# Side-chain changes in a minibinder against an ester cyclase

The target, an ester cyclase sequence from Microbacteriaceae: MVQTQIHPPALRIMERMLTEGFAAGRTEVVDELCSPDIVEHQFDLAGTGAEALGKLKACMTAVHAAFPDLRFTVEDWTQTGDHDDAAPTIWVRARGAGTNTGPFLGAPTGLPVQFTVFDVARIEEGRIVEHWGVPDRFEVLVRTGRVAAGPR

The starting 85-residue minibinder: MDEEDEEERKEVLRIIFDALIAVFDRARAYLADAGDGDVDDEDIEELFSAIKEMIKGNDDDEGKKLFARLIKKFDSFEEKALEAR

The predicted pose of the binder on its target:
């Protein structure tokens, strides 16, 4: 029997960012779920406030265009911080899967891709106020033939 | 706070970091085959050791700092992989 875990509000926020934002390309989710004063640590999106949010929206648009059928599954998650903490931290590992039917570092390849994303966010009053992320783009590069498969 | 809940949270955090470490190990293997030694392996091993200690200590703030350091390392791996193609 599979036990159903109750997804806390912080996890549901991250799920909406992945599914509505990156998978479906609905960039309005950024304005709904992110603080206007966000601090972003993910390298290619790094910055604060409007600059970081703008980069995030552009990234969502580009990812959706590259993989229009992209879907995510949350595989592991945990929430950390004190019980009295007004801004808990949510830690997420998710698996993305799609088909490279749009441009991604060149012409579409038509090849299936799967990759892992790691997302960590501090949530305050229903909004992301600070975010760290590692999308495993290396796996995407290998699966789409942009780098050599496996060691020489 | 229930001690079982804390142990479960630590185990999930360990699983997440182990999966992230596996991602780094695969990237390092690809770069090592380029023959350049493009990655500072000493920094990575120290970082992995610090993660193990952070998980034992249940230090949420240290975990986020370690994650931020991993972000910088992973970006370097991607850049080097693209340059090698």
């Amino acid at each position: 029997m599979v036990q159903t875990q109750i997804h806390p509000p912080a996890l549901r926020i991250m799920e909406r960012m992945l599914t509505e934002g990156f998978a479906a390309g609905r960039t309005e989710v950024v304005d709904e779920l992110c603080s206007p004063d966000i601090v972003e640590h993910q390298f290619d999106l790094a910055g604060t406030g409007a600059e970081a949010l703008g980069k995030l929206k552009a990234c969502m648009t580009a990812v959706h265009a590259a993989f229009p059928d992209l879907r995510f599954t949350v595989e592991d998650w945990t929430q950390t911080g004190d019980h009295d903490d007004a801004a808990p931290t949510i830690w997420v590992r998710a698996r993305g899967a799609g088909t490279n039917t749009g441009p991604f570092l060149g012409a579409p390849t038509g090849l299936p891709v799967q990759f892992t994303v790691f997302d960590v966010a501090r949530i305050e009053e229903g909004r992301i106020v600070e975010h760290w992320g590692v999308p495993d783009r290396f796996e995407v590069l290998v699966r789409t033939g942009r780098v050599a498969a496996g060691p020489r | 706070m229930d001690e079982e809940d804390e142990e479960e949270r630590k185990e999930v955090l360990r699983i997440i970091f182990d999966a992230l470490i596996a991602v780094f190990d695969r990237a390092r293997a690809y770069l090592a085959d380029a023959g350049d030694g493009d990655v500072d392996d000493e920094d990575i091993e120290e970082l992995f050791s610090a993660i193990k200690e952070m998980i034992k200590g249940n230090d949420d703030d240290e975990g986020k700092k370690l994650f931020a350091r991993l972000i910088k390392k992973f970006d370097s791996f991607e850049e080097k992989a693209l340059e090698a193609r």

The binder lays helices 1 and 3 across target strands bearing W91, F118, W132 and V134, reaching a loop at H41–F43 and a helix bearing R137 and F138. All structures and binding outcomes here are computed rather than measured. Each variant is built on the running best and compared with it.

## Y30D/F67H

The Y30D/F67H variant is predicted to bind far more weakly than the starting design. Binder Y30 lies against target F138 and V142, while binder F67 covers target F118, V120 and W132–V134. The variant has no reliable modelled placement. Both mutations bring polar groups to nonpolar surfaces, so either could be responsible.

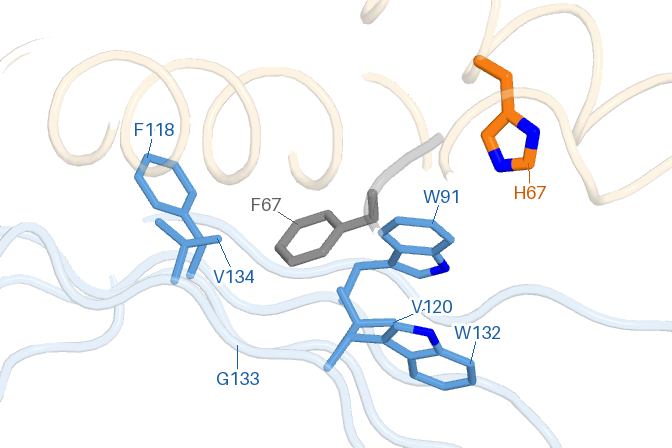
F67H, overlaid on the earlier pose near target F118, W132 and V134, with the old side chain gray, the new one orange and target residues blue. Only one of the repeated predictions is pictured each time, with dashes for its possible hydrogen bonds; some don't hold up in repeat predictions, and the text doesn't count them.

## A19K/L82F

The predicted verdict on A19K/L82F is an equivalent binder, and neither mutation is kept. In helix 1, K19 retains the alanine's contacts with target R93 and F118 but brings positive charge near that arginine. In helix 3, F82 keeps target L141 and adds L105. Repulsion and extra packing may cancel, or both may matter little.

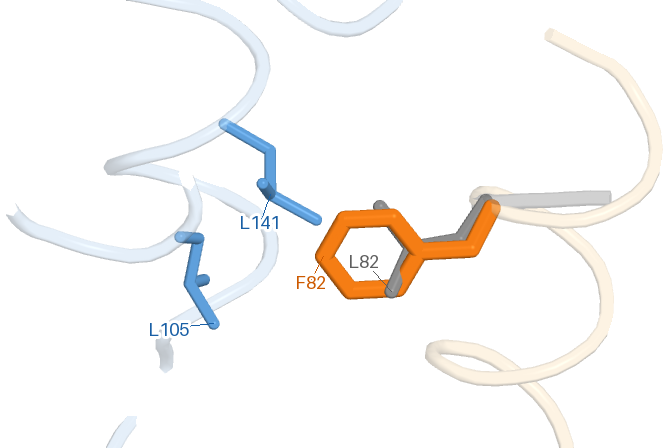
L82F beside target L105 and L141.

## R26V

Predicted affinity after R26V stands far below that of the running best. Binder R26, in helix 1, forms a salt bridge with target D136. Short, uncharged valine cannot replace it, and the complex is no longer modelled with confidence. The ion pair probably helps hold the helix in place.

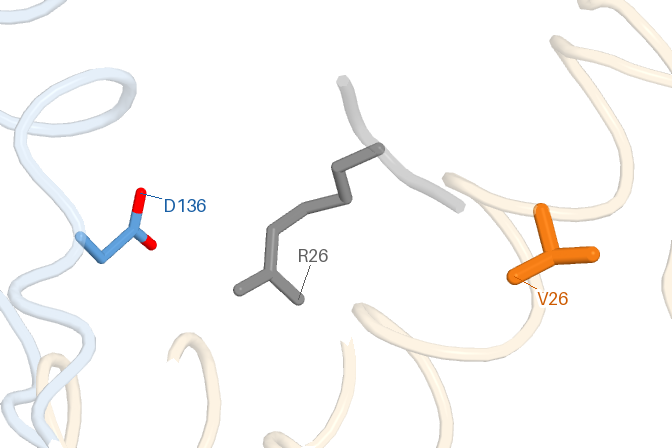
R26V overlaid on the earlier pose beside target D136.

## D33E/D75E

With D33E/D75E, the binder outperforms the running best in predicted binding, and both mutations carry forward. Each adds a methylene while keeping the negative charge. Binder residue 33 moves from target R152 to P151. Binder E75 stays against target F43 and gains a hydrogen bond to the backbone of D44. Longer reach plausibly helps, though neither mutation is tested alone.

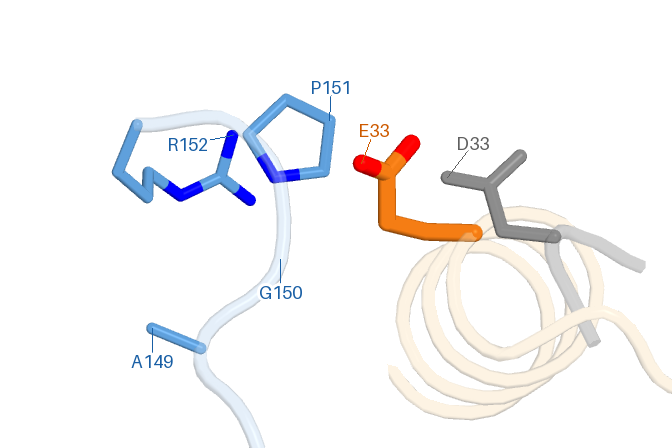
D33E beside target A149, G150, P151 and R152.

## R9Y

For R9Y, the prediction is a severely impaired binder. Binder R9, early in helix 1, only grazes target T78 and Q79, yet the tyrosine variant finds no dependable pose. Such light contact does not explain the loss, although a rigid ring may fit poorly where a flexible, charged chain does.

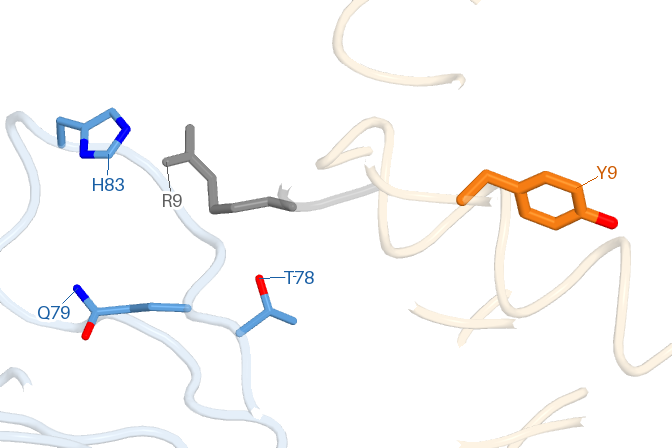
R9Y overlaid on the earlier pose near target T78, Q79 and H83.

## I71M

Modelled affinity after I71M rises above that of the running best, and the mutation is kept. Binder residue 71, in helix 3, sits between target H41–F43 and W132–V134. Methionine gives up F43 but retains the other contacts, and nearby binder F67 now reaches target W91. An unbranched, flexible side chain may let the helix settle more comfortably against the strands.

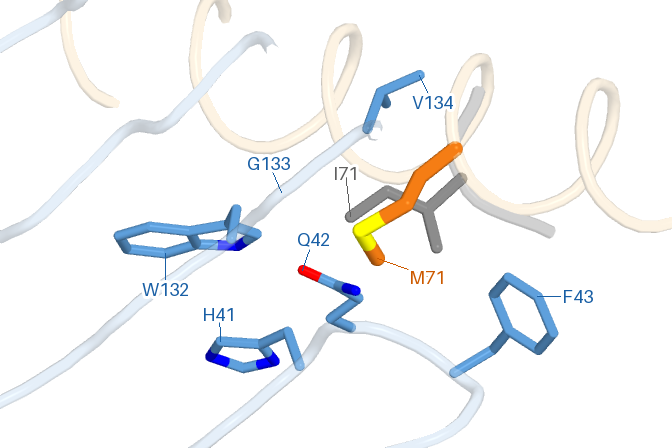
I71M between target H41–F43 and W132–V134.

## G63S/L82Q

The G63S/L82Q variant falls far short of the running best in predicted binding. In helix 3, binder G63 skims target W91 and binder L82 rests on target L141; neither replacement holds a lasting contact. Binder Y30 and F74 also lose target V142 and F138, respectively. Serine may crowd a close approach, or polar glutamine may suit L141 poorly, but the effects cannot be separated.

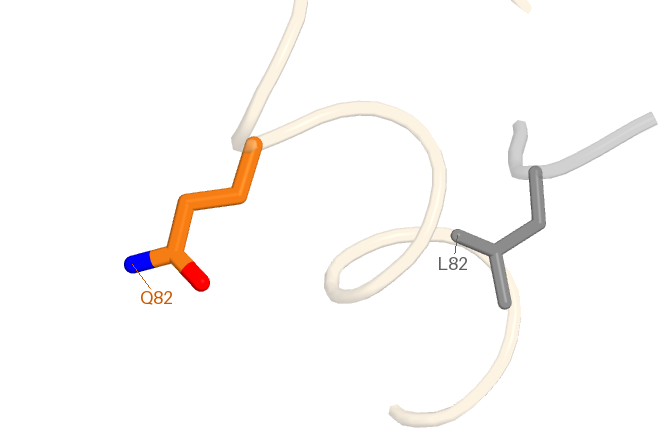
L82Q, with the old binder overlaid on the new pose and no target residue close enough to draw.

## F74A

F74A is predicted to impair binding. The binder's F74 ring spans target V134, D136 and F138 from helix 3, whereas alanine only brushes V134. Binder Y30 also loses target V142. Removing the ring probably leaves this stretch of the interface underfilled.

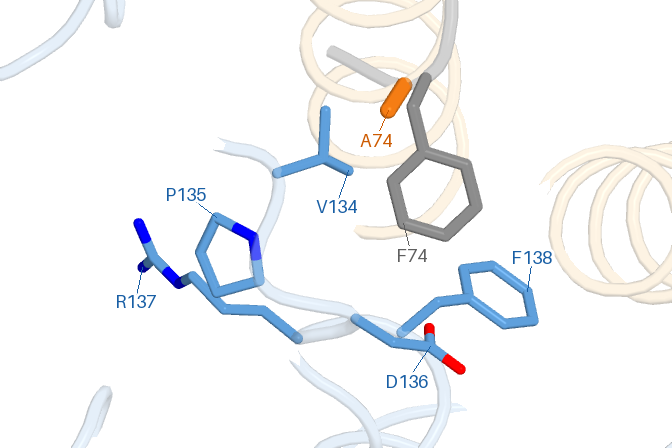
F74A beside target V134 through F138.

## I16V/F67L

Expected affinity after I16V/F67L lies far below that of the running best. Binder I16 and F67 approach target W91 and F118 from different helices, and the variant yields no trustworthy pose. Both replacements remain hydrophobic but are smaller, suggesting that this surface needs volume and shape as well as nonpolar character.

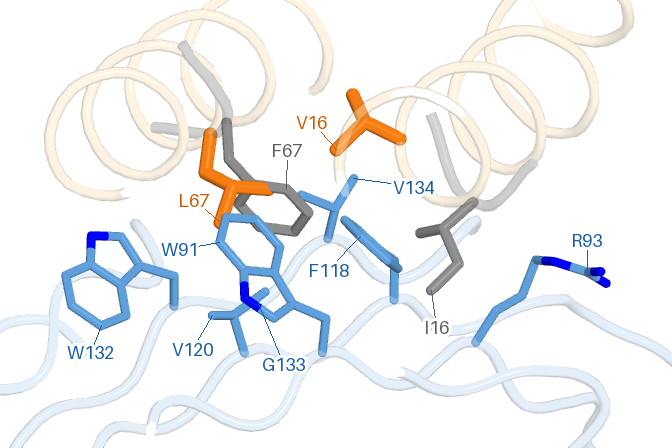
F67L and I16V near target W91, F118, W132 and V134.

## F17V/E33F

Carrying F17V/E33F, the binder is predicted to underperform the running best by a wide margin. In helix 1, V17 loses the phenylalanine's contact with target W91, and residue 33 moves from target P151 to G150. The pose shifts: binder V12 and L13 lose target T78, while binder F77 meets target F138. Lost aromatic packing may unseat the helix, though E33F could contribute.

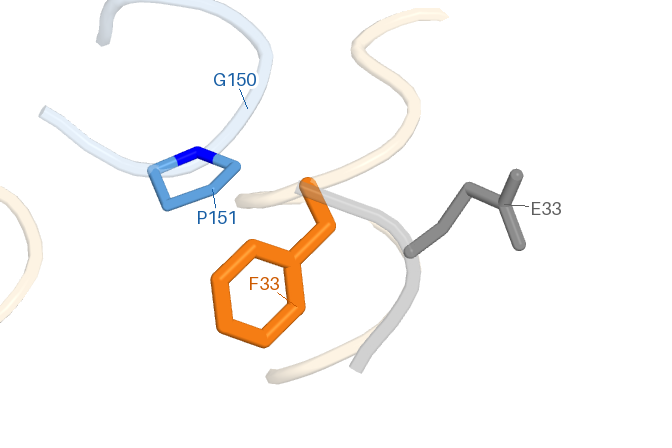
E33F beside target G150 and P151.

## Y30A

Y30A gives an equivalent binder in the predictions and is not adopted. Alanine keeps target F138 while giving up the tyrosine's contacts with V142 and G150, so the ring appears dispensable. This casts suspicion on F67H in the earlier Y30D/F67H variant, although a charged aspartate could do harm that alanine does not.

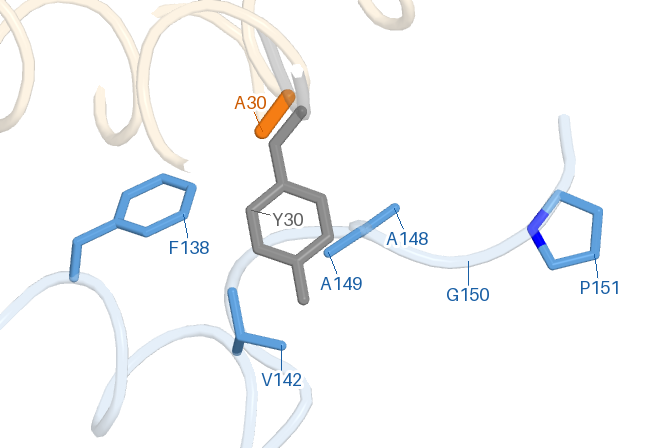
Y30A near target F138, V142, G150 and P151.

## I16V

With I16V alone, predicted affinity drops below that of the running best. Binder I16 touches target D76, W77, W91 and F118; valine, one carbon smaller, retains only F118. Elsewhere, binder E75 gains a hydrogen bond to the target F43 backbone but nears the like-charged D44. The loss is milder than with I16V/F67L, implying that F67L adds damage in that pair.

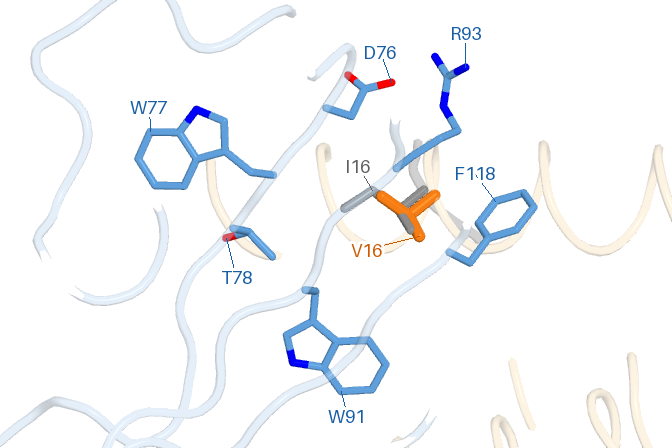
I16V among target D76, W77, W91 and F118.

## E33H/K64P

The E33H/K64P variant is expected to bind less well than the running best. Binder H33 preserves contact with target P151. Binder P64 still touches target W91 and W132 but loses the lysine's hydrogen bond to T89, and binder D60 loses its bond to target T80. These losses, and proline's tendency to distort helices, may outweigh removing a positive charge near target R122. A contribution from E33H remains possible.

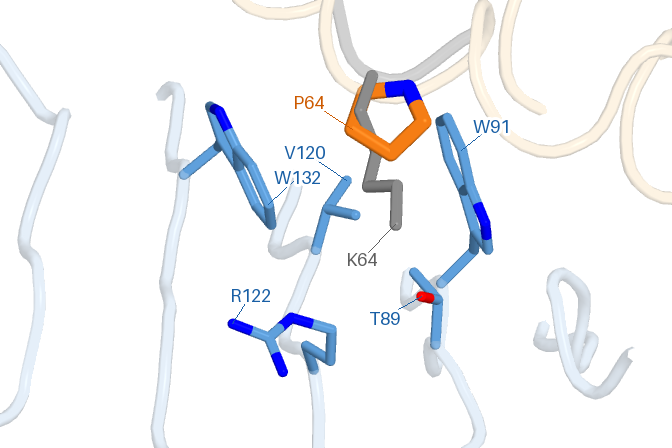
K64P near target T89, W91, R122 and W132.

## D5S/F17M

The computed verdict on D5S/F17M is an impaired binder. Binder residue 5 has no persistent target contact in either form. Binder M17 only grazes target W91, which phenylalanine lies against, and binder L31 loses target F138. Together with F17V/E33F, this suggests a preference for a ring at 17, though neither variant isolates it.

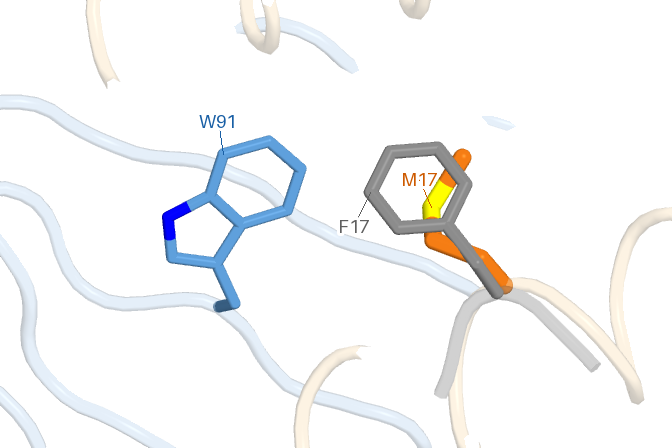
F17M beside target W91.

## A68L

Predicted affinity after A68L is lower than that of the running best. In helix 3, leucine turns alanine's glancing contact with target W132 into fuller packing. That gain does not explain the decline; perhaps the added bulk strains the fit of neighbouring residues.

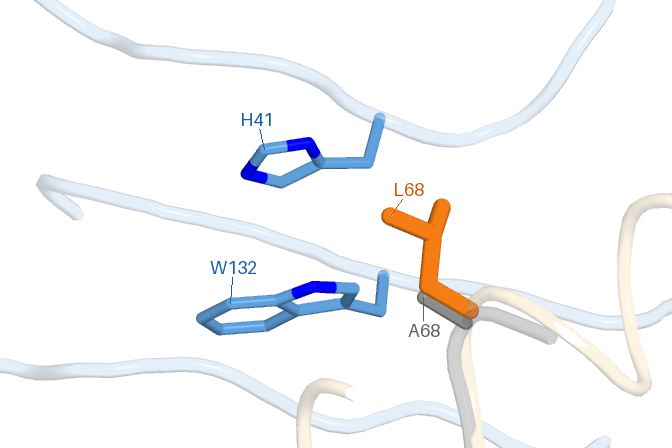
A68L near target H41 and W132.

## A19G/L20Y

With A19G/L20Y, the binder trails the running best badly in modelled binding. Binder G19 loses target R93 and scarcely reaches F118, while binder Y20 keeps the leucine's partners, target F118 and V134. Glycine may destabilize helix 1, and tyrosine may be too bulky or polar here. Either could account for the result.

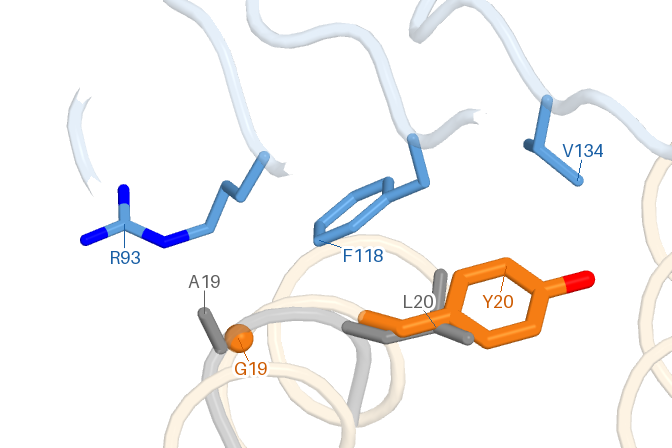
L20Y and A19G near target R93, F118 and V134.

## G37P/E78V

G37P/E78V yields an improved binder in the predictions, and both mutations are kept. Binder residue 37 lies in a loop without stable target contact, where proline may add rigidity. In helix 3, V78 gives up the glutamate's salt bridge to target R137 but lies against both R137 and F138. Binder E75 and E79 now pair with R137, and E79 also meets target F43. Some helix 1 contacts lapse, including binder A19 with target R93. Gaining nonpolar packing while neighbours take over the charge pairing is a plausible benefit, but neither mutation is isolated.

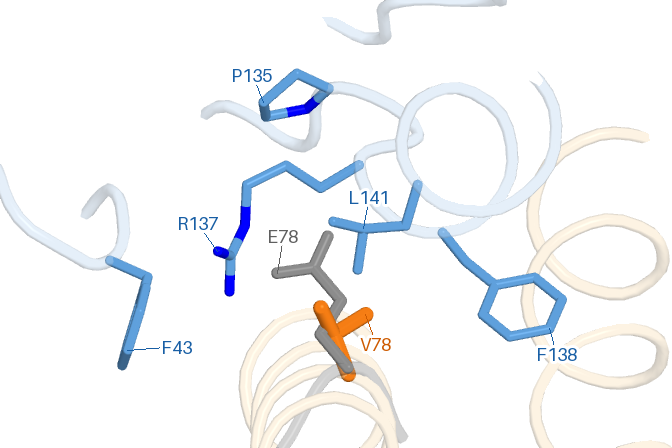
E78V near target F43, R137, F138 and L141.

## What this target wants from a binder

The best design carries D33E/G37P/I71M/D75E/E78V, has a confidently modelled interface and is predicted to bind far better than the start.

Its sequence: MDEEDEEERKEVLRIIFDALIAVFDRARAYLAEAGDPDVDDEDIEELFSAIKEMIKGNDDDEGKKLFARLMKKFESFVEKALEAR

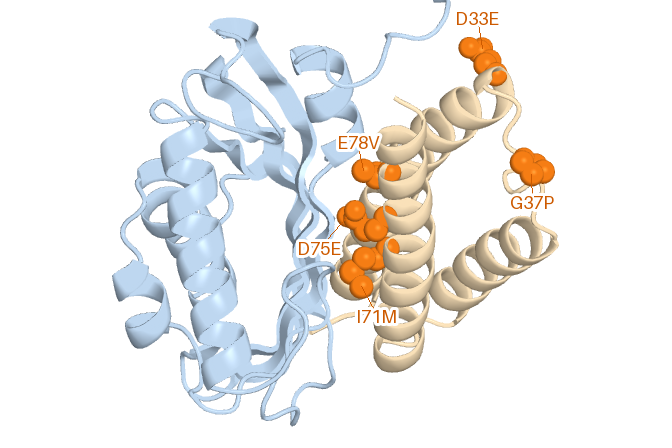
The final complex, with the target pale blue, the binder pale orange and side chains that differ from the start as orange spheres.

The predictions favor a closely fitted hydrophobic centre over target W91, F118, W132 and V134. On the binder, that means isoleucine at 16, flexible methionine at 71 and phenylalanine at 74. Paired mutations also support, less directly, phenylalanine at 17 and 67 and leucine at 20. Toward target F138 and L141, valine at 78 and a hydrophobic residue at 82 appear suitable.

Around this centre, the predictions favor complementary polar groups: binder R26 for target D136 and E139, binder E75 and E79 for target R137, and binder D60 and K64 for hydrogen bonds to target T80 and T89. Binder R9, which bonds to the target Q79 backbone in the final model, is worth retaining, whereas position 30 tolerates alanine.

The models argue against shrinking the central hydrophobic side chains, removing the salt bridge at 26, or placing tyrosine at 9 or leucine at 68. More tentatively, they discourage a polar residue at 67 and new glycine or proline within the contacting helices.